# Fitting a minibinder to a Helicobacter DUF493 protein

The starting design is a helical minibinder of 67 residues that lays its second and third helices against a DUF493 domain-containing protein from Helicobacter.

Target sequence: MQEIEGKPQIDYPTQWEYRIIGKDKKELEEIVKGIFPSSYTLKDGNTSHGGKFVSIVVSTEVASEEERNELFAKLKNHPHISMVL

Starting binder: DEEFDEKEVYKKLVKLLDELLKKYPDSDIADFAKEVYETLKRNPMSPEEIRSIYKSMKKLAKEDEED

Predicted starting complex, target first:
Amino acid sequence: MQEIEGKPQIDYPTQWEYRIIGKDKKELEEIVKGIFPSSYTLKDGNTSHGGKFVSIVVSTEVASEEERNELFAKLKNHPHISMVL
Amino acid sequence: DEEFDEKEVYKKLVKLLDELLKKYPDSDIADFAKEVYETLKRNPMSPEEIRSIYKSMKKLAKEDEED
């Protein structure tokens, strides 16, 4: 009988990517710098067709689900971040 | 609006993404709908993360329509 369907299994530590959407690329980069205490890498994401929104991709190693969720929450709660993926 | 169960919110998010891509194919919001779709395929996400993404997409789509 299967009992663990629908719950993802993630082994930590692992590399994790966050996609962060906002209106100003430089501001997004500064926000990430203030939230991520250890090494991370940044990549350009997309700029929307009308230029209204921009995204960046932040990759870092997370040591636990708690750390992953904490970083997500800090990004999500920032007033100048429109969406975090 | 905010208390959907975990499987229902996932289905609502996917439905919203599909609608945005069909209705506004060359729009700013459609571009980000594509990014959300790709992320859902690659990253396992918790129900709380899915709920957060759904609310954010609805908010952005609503603002885009009203502007």

On binder helix 2, D28 and D31 hydrogen-bond to the target loop spanning T47 to F53. Binder F32, V36, I53, M57 and L60 cover a hydrophobic patch formed by target I21, F53, M83 and L85. On helix 3, E49 and D64 make salt bridges with target R68 and K52, respectively.

Each round makes one or more replacements in the parent, the best design so far. All structures and binding changes here are computed predictions, not experimental observations.

## The polar rim

Round 1 combines D31->L, E35->K, M45->G and S52->K. In the parent, D31 hydrogen-bonds to target H49 and E35 to target S55, while M45 and S52 touch target L85 and F72, respectively. The variant is predicted to bind worse and cannot be placed reliably on the target. Lost hydrogen bonds may contribute, but no single replacement can be blamed.

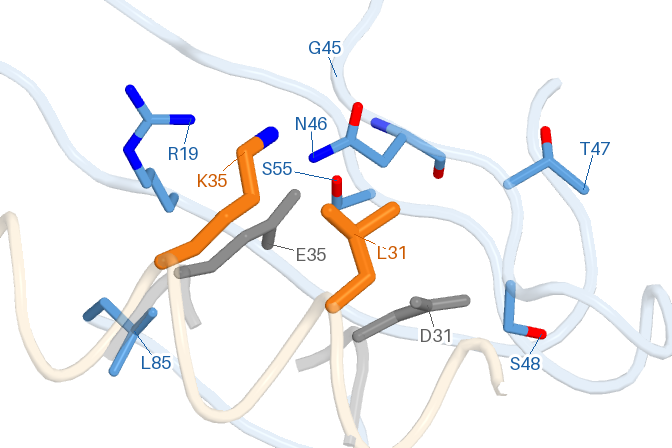
D31->L and E35->K, overlaid on the parent's pose near target R19, N46, S48 and S55, with old side chains gray, new ones orange and target residues blue. Each close-up shows one of several predicted models, with close polar atoms joined by dashes; the text counts only contacts that most of the models share.

Round 2 tries E49->S, where the glutamate pairs with target R68 and lies against target F72. Predicted binding stays about the same, so the parent is kept. The serine only grazes F72 and the salt bridge is gone, suggesting that this charge pair adds little.

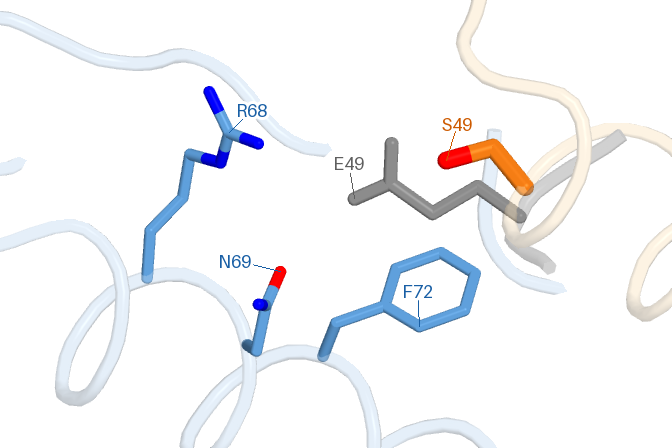
E49->S beside target R68, N69 and F72.

In round 3, S56->D changes a serine that rests on target M83. The result is predicted to bind about as well as the parent, which stays. The aspartate forms a salt bridge with target K76, but binder E49 loses its bridge to target R68 and some packing disappears. The gains and losses may cancel.

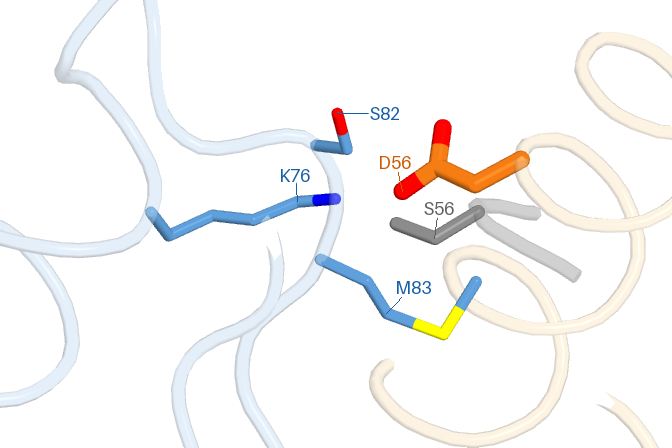
S56->D with target K76, S82 and M83.

Binder R42 sits near another positive charge, target R19, and round 4 makes R42->Q. Predicted binding is essentially unchanged, and the replacement is not kept. The glutamine finds no lasting partner. Any repulsion was probably mild, since flexible arginines can often turn toward water.

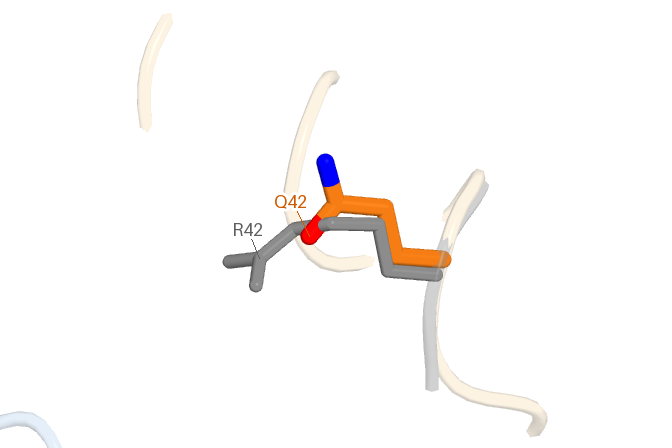
R42->Q, with the parent overlaid on the new pose and no target residue close enough to draw.

## The hydrophobic patch and its neighboring loop

Round 5 makes F32->L on helix 2, where the ring lies against target I21 and F53. This design is predicted to bind better and becomes the parent. Leucine touches the same residues, so the contacts alone do not explain the gain. A smaller hydrophobic side chain may let the helix settle more comfortably.

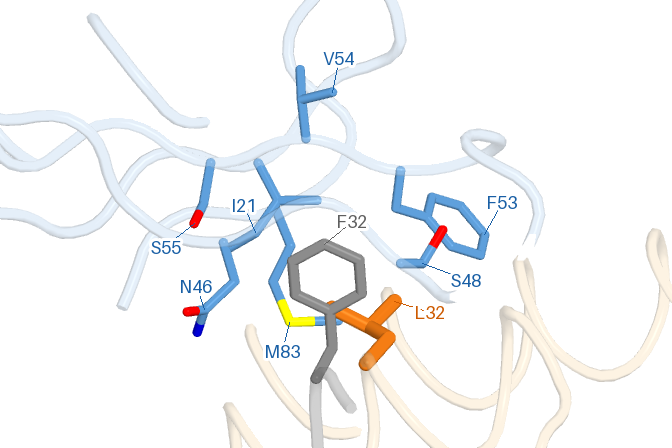
F32->L among target I21, F53, S55 and M83.

Round 6 brings D28->T, E35->R, L60->Q and D64->E. Binder D28 hydrogen-bonds to the target loop, E35 now pairs with target R19, L60 covers target F53 and S82, and D64 pairs with target K52. The combination is predicted to bind far worse, and no dependable bound arrangement emerges. Plausible costs include disturbed loop bonds, an arginine facing R19 and a polar group on the hydrophobic patch, but this round cannot separate them.

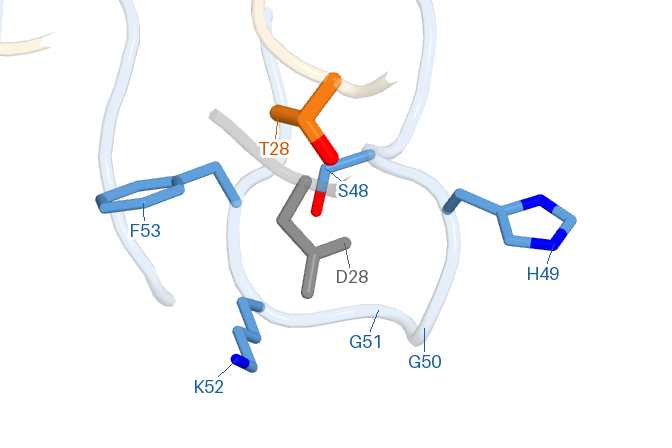
D28->T beside the target loop from S48 to F53.

The replacements in round 7 are E6->R, D28->Q, V36->T and E49->Q. Binder E6, on helix 1, is outside the interface, while D28 bonds to target S48 and the backbone of H49, G50 and G51. V36 touches target L85, and E49 meets target R68 and F72. The variant is predicted to bind better, and all four replacements carry forward.

Binder Q28 now bonds farther along the loop, to the backbone of target K52 and F53. T36 stays on L85, Q49 trades the salt bridge for a hydrogen bond to target N69, and R6 remains free. Glutamine is longer than aspartate and can donate as well as accept hydrogen bonds, which may suit the loop, though the credit belongs to the set.

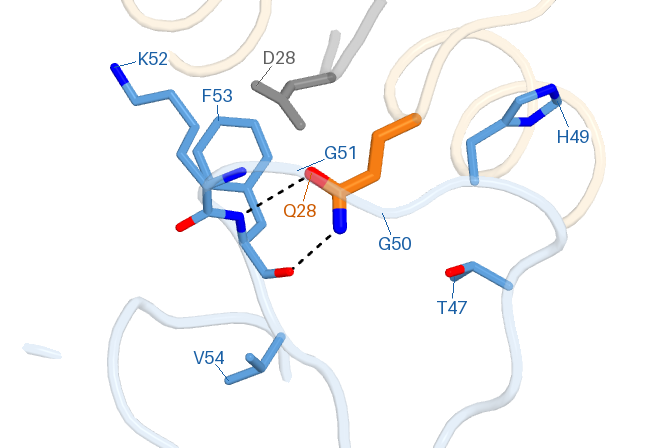
D28->Q with target H49, G50, G51, K52 and F53.

Round 8 tests D26->F, Q28->M, P44->I and D67->N. Binder D26 brushes target H49, Q28 holds the loop backbone, P44 sits against target I10 and W16, and D67 pairs with target K52. Together they yield a design predicted to bind worse. M28 still touches target F53 but makes no backbone bonds, and binder D31 loses its own bonds to the loop. I44 only skims W16, while F26 and N67 hold on to nothing. A looser grip on the loop is one likely cause.

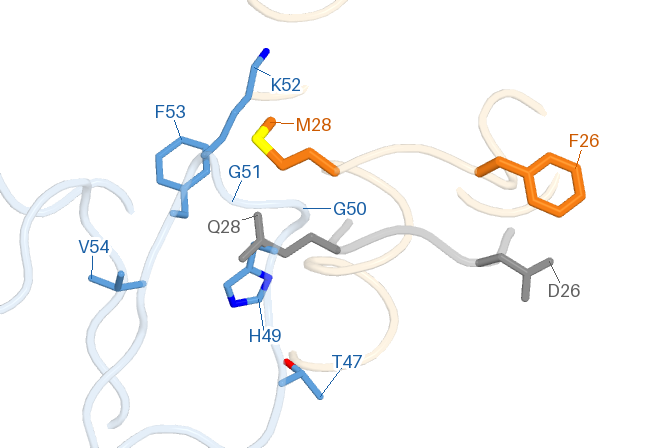
Q28->M and D26->F near target H49, G51, K52 and F53.

## Helix 3 and the strand around target M83

Round 9 introduces M57->P at a helix 3 residue that leans on target M83. The variant is predicted to bind far worse, with no convincing placement on the target. Proline lacks the backbone NH needed for helical hydrogen bonding, so it probably distorts the helix that presents the neighboring contacts.

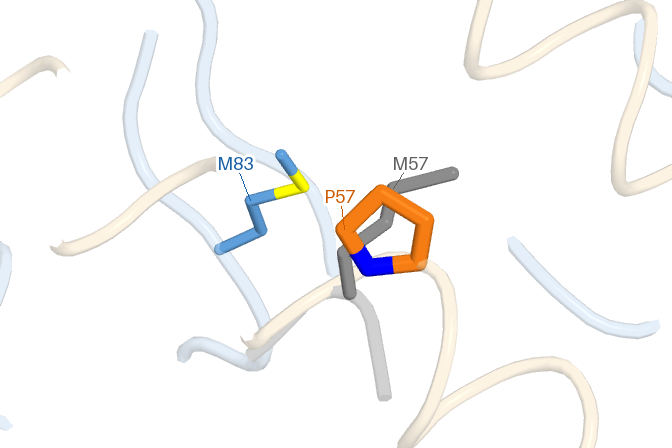
M57->P next to target M83.

One turn along, binder L60 touches target F53, S82 and M83. Round 10 makes L60->M, which is predicted to bind better and joins the parent. Methionine keeps the same partners, and its flexible, unbranched chain may fit between them more closely.

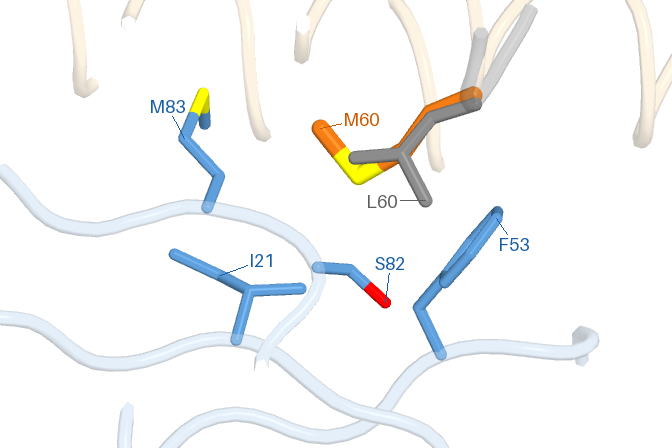
L60->M among target I21, F53, S82 and M83.

Round 11 tries S56->F. In this parent, the serine touches target M83 and hydrogen-bonds to the backbone of target S82. The new design is predicted to bind far worse. The ring reaches target F53, S82 and M83, but the hydrogen bond is lost and binder M60 no longer touches S82 or M83. Since the smaller aspartate is tolerated in round 3, crowding is a reasonable explanation.

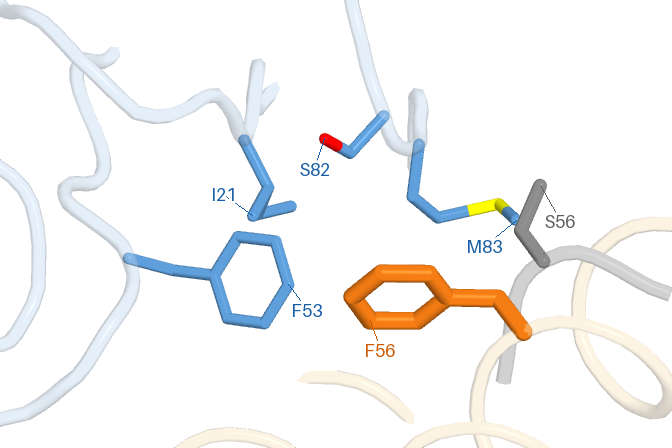
S56->F with target I21, F53, S82 and M83.

In round 12, M60->Y replaces the methionine lying across target F53, S82 and M83. This variant is predicted to bind much worse than the parent. Tyrosine bonds to the S82 backbone but leaves M83, while binder S56 loses its bond to S82 and binder Q28 stops packing against F53. The rigid ring seems too bulky for a space that accepts leucine and methionine.

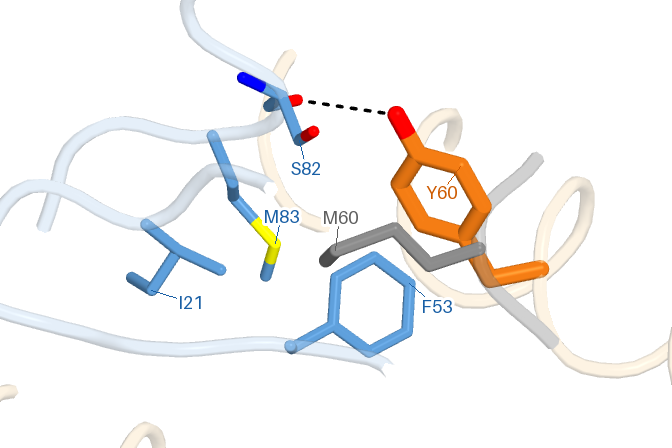
M60->Y facing target I21, F53, S82 and M83.

## The binder's tail and the loop around target K52

Round 13 makes E66->A near the end of helix 3, where the glutamate has no regular contact with the target. Predicted binding holds level and the parent stays. Alanine has no partner either, consistent with a position outside the interface.

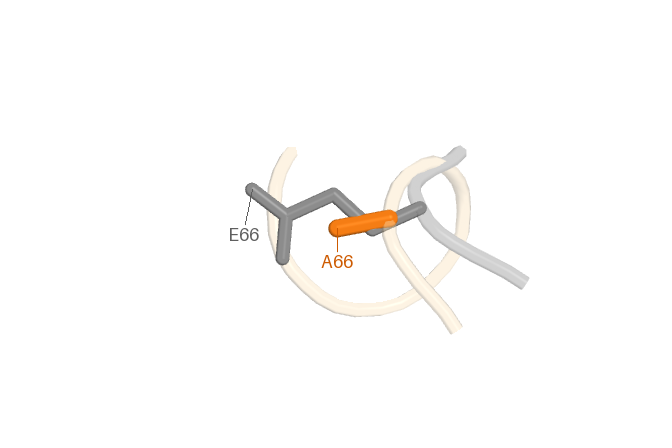
E66->A, with no target residue near enough to show.

Round 14 pairs E38->R with D67->N. Binder E38, on helix 2, does not engage the target, while D67 forms a salt bridge with target K52. The pair is predicted to bind better, and both are kept. N67 still touches K52 without the charge pairing, R38 gains no partner, and binder L32 eases away from target I21. These contacts do not explain the gain, and neither replacement is tested alone.

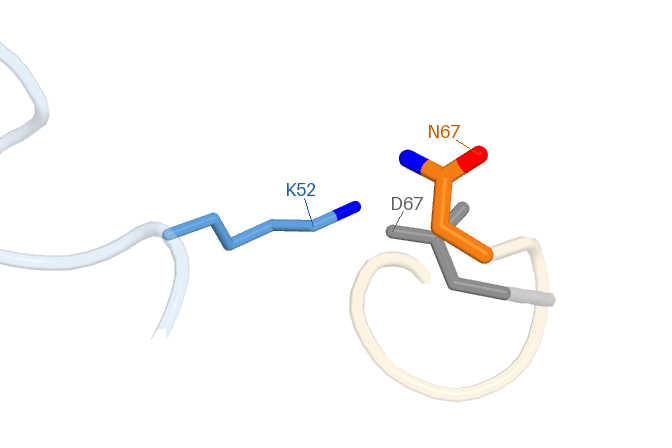
D67->N beside target K52.

Round 15 combines Q28->E and E63->N. Binder Q28 bonds to the backbone of target K52 and F53, while E63 pairs with target K23 and makes a backbone hydrogen bond with K52. The design is predicted to bind far worse. E28 shifts to the backbone of target G50 and G51, binder D31 loses its backbone bonds to the loop, and N63 disengages. Losing glutamine's hydrogen-bond donor may unsettle the loop contacts, although the missing K23 salt bridge could matter too.

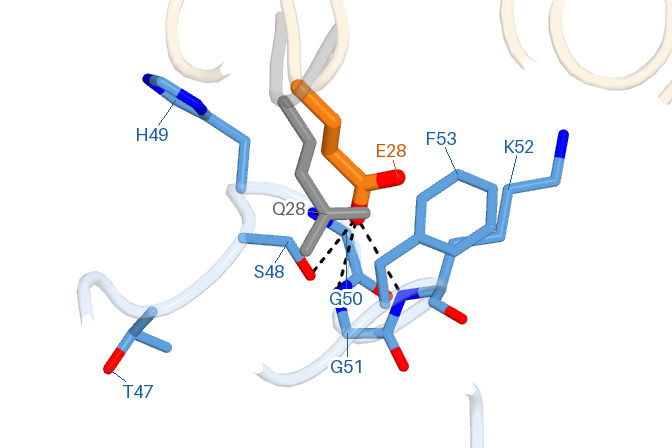
Q28->E along the target loop from T47 to F53.

## The flanks near target R19 and K76

Round 16 changes helix 2 with L32->G, E35->W, Y37->E and T39->V. Binder L32 lightly contacts target I21, T47, F53 and S55. E35 pairs with target R19, T39 touches target L85, and Y37 has no stable partner on the target. The variant is predicted to bind worse. W35 lies against R19 and V39 stays on L85, but G32 contacts nothing and binder D31 loses part of its hold on the loop. Glycine may leave a gap and loosen the helix, though its effect is not isolated.

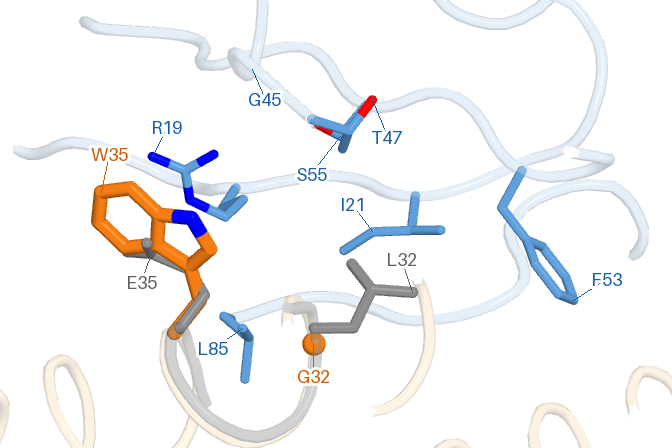
E35->W and L32->G near target R19, I21, T47, F53 and S55.

Binder S52 now rests against target K76, and round 17 tries S52->A. The design is predicted to bind about as well as before and is not adopted. Alanine keeps the K76 contact, so the hydroxyl appears dispensable.

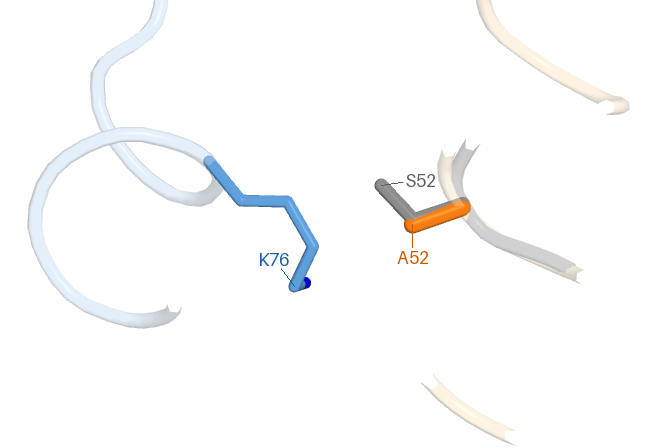
S52->A next to target K76.

Round 18 applies E35->I together with S52->A, changing the residues that pair with target R19 and touch target K76. There is no clear change in predicted binding, and the parent stays. Both new side chains touch their old partners, and binder Q28 gains a hydrogen bond to target T47. Because S52->A is neutral alone, the R19 salt bridge looks replaceable, perhaps offset by packing or the new bond.

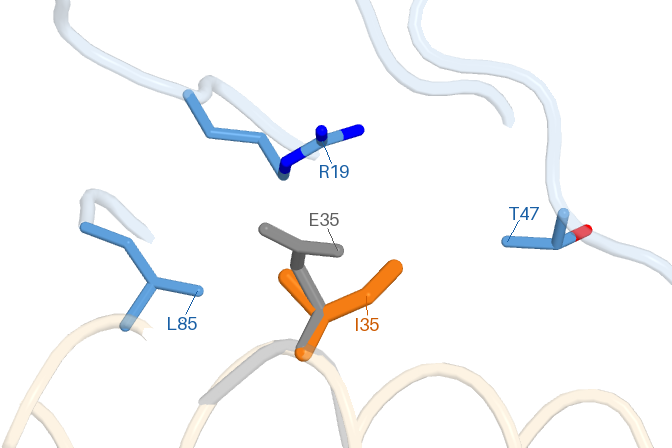
E35->I with target R19, T47 and L85.

Round 19 makes E48->D on binder helix 3, at a glutamate with no persistent target contact. Predicted binding is much the same, so E48 remains. The aspartate keeps the charge and also has no partner, which probably leaves the interface undisturbed.

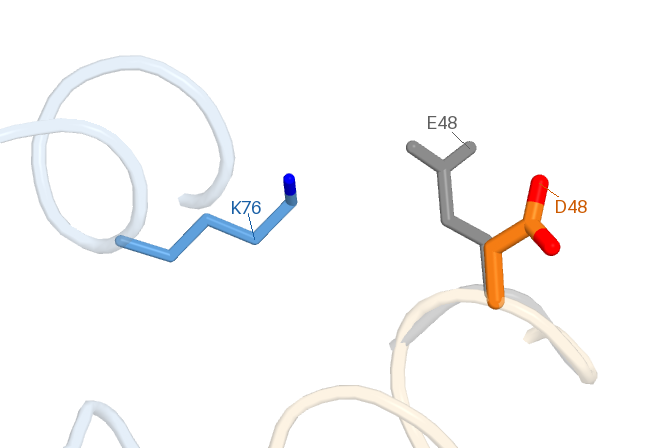
E48->D near target K76.

## The whole interface

The best design comes from round 14 and carries E6->R, D28->Q, F32->L, V36->T, E38->R, E49->Q, L60->M and D67->N. It is predicted to bind far better than the start, and its interface is modelled with confidence.

Final binder: DEEFDRKEVYKKLVKLLDELLKKYPDSQIADLAKETYRTLKRNPMSPEQIRSIYKSMKKMAKEDEEN

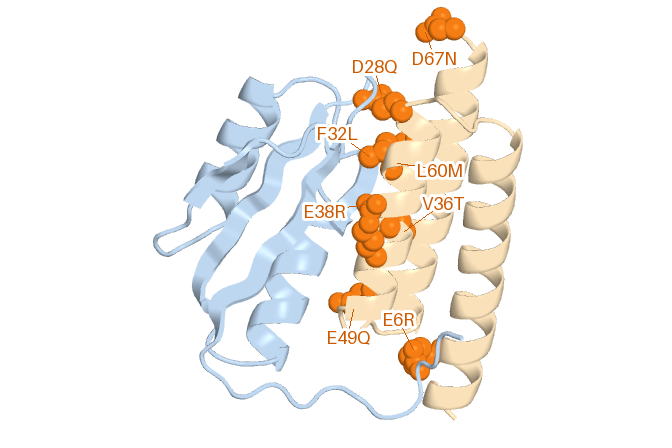
The final complex, with the target pale blue, the binder pale orange and side chains that differ from the start as orange spheres.

On the target's hydrophobic patch, the predictions favor medium-sized, nonaromatic side chains. Leucine at binder position 32 and methionine at 60 have the clearest support, each from a single replacement. Position 56 is best kept small beside them. Binder M57 covers target M83, while binder T36, T39 and I53 surround target L85.

At the target loop from T47 to F53, the favored designs offer hydrogen bonds to the backbone through binder Q28 and D31, although that evidence comes from grouped replacements. They also retain binder P44 against target W16 and binder E63 paired with target K23. Salt bridges from binder positions 35 and 49 appear optional.

The predictions argue against proline within helix 3 and aromatic rings at binder positions 56 and 60, and less firmly against glycine at 32 or positive charge at 35. They favor a binder that holds the loop backbone and covers the hydrophobic patch without crowding it.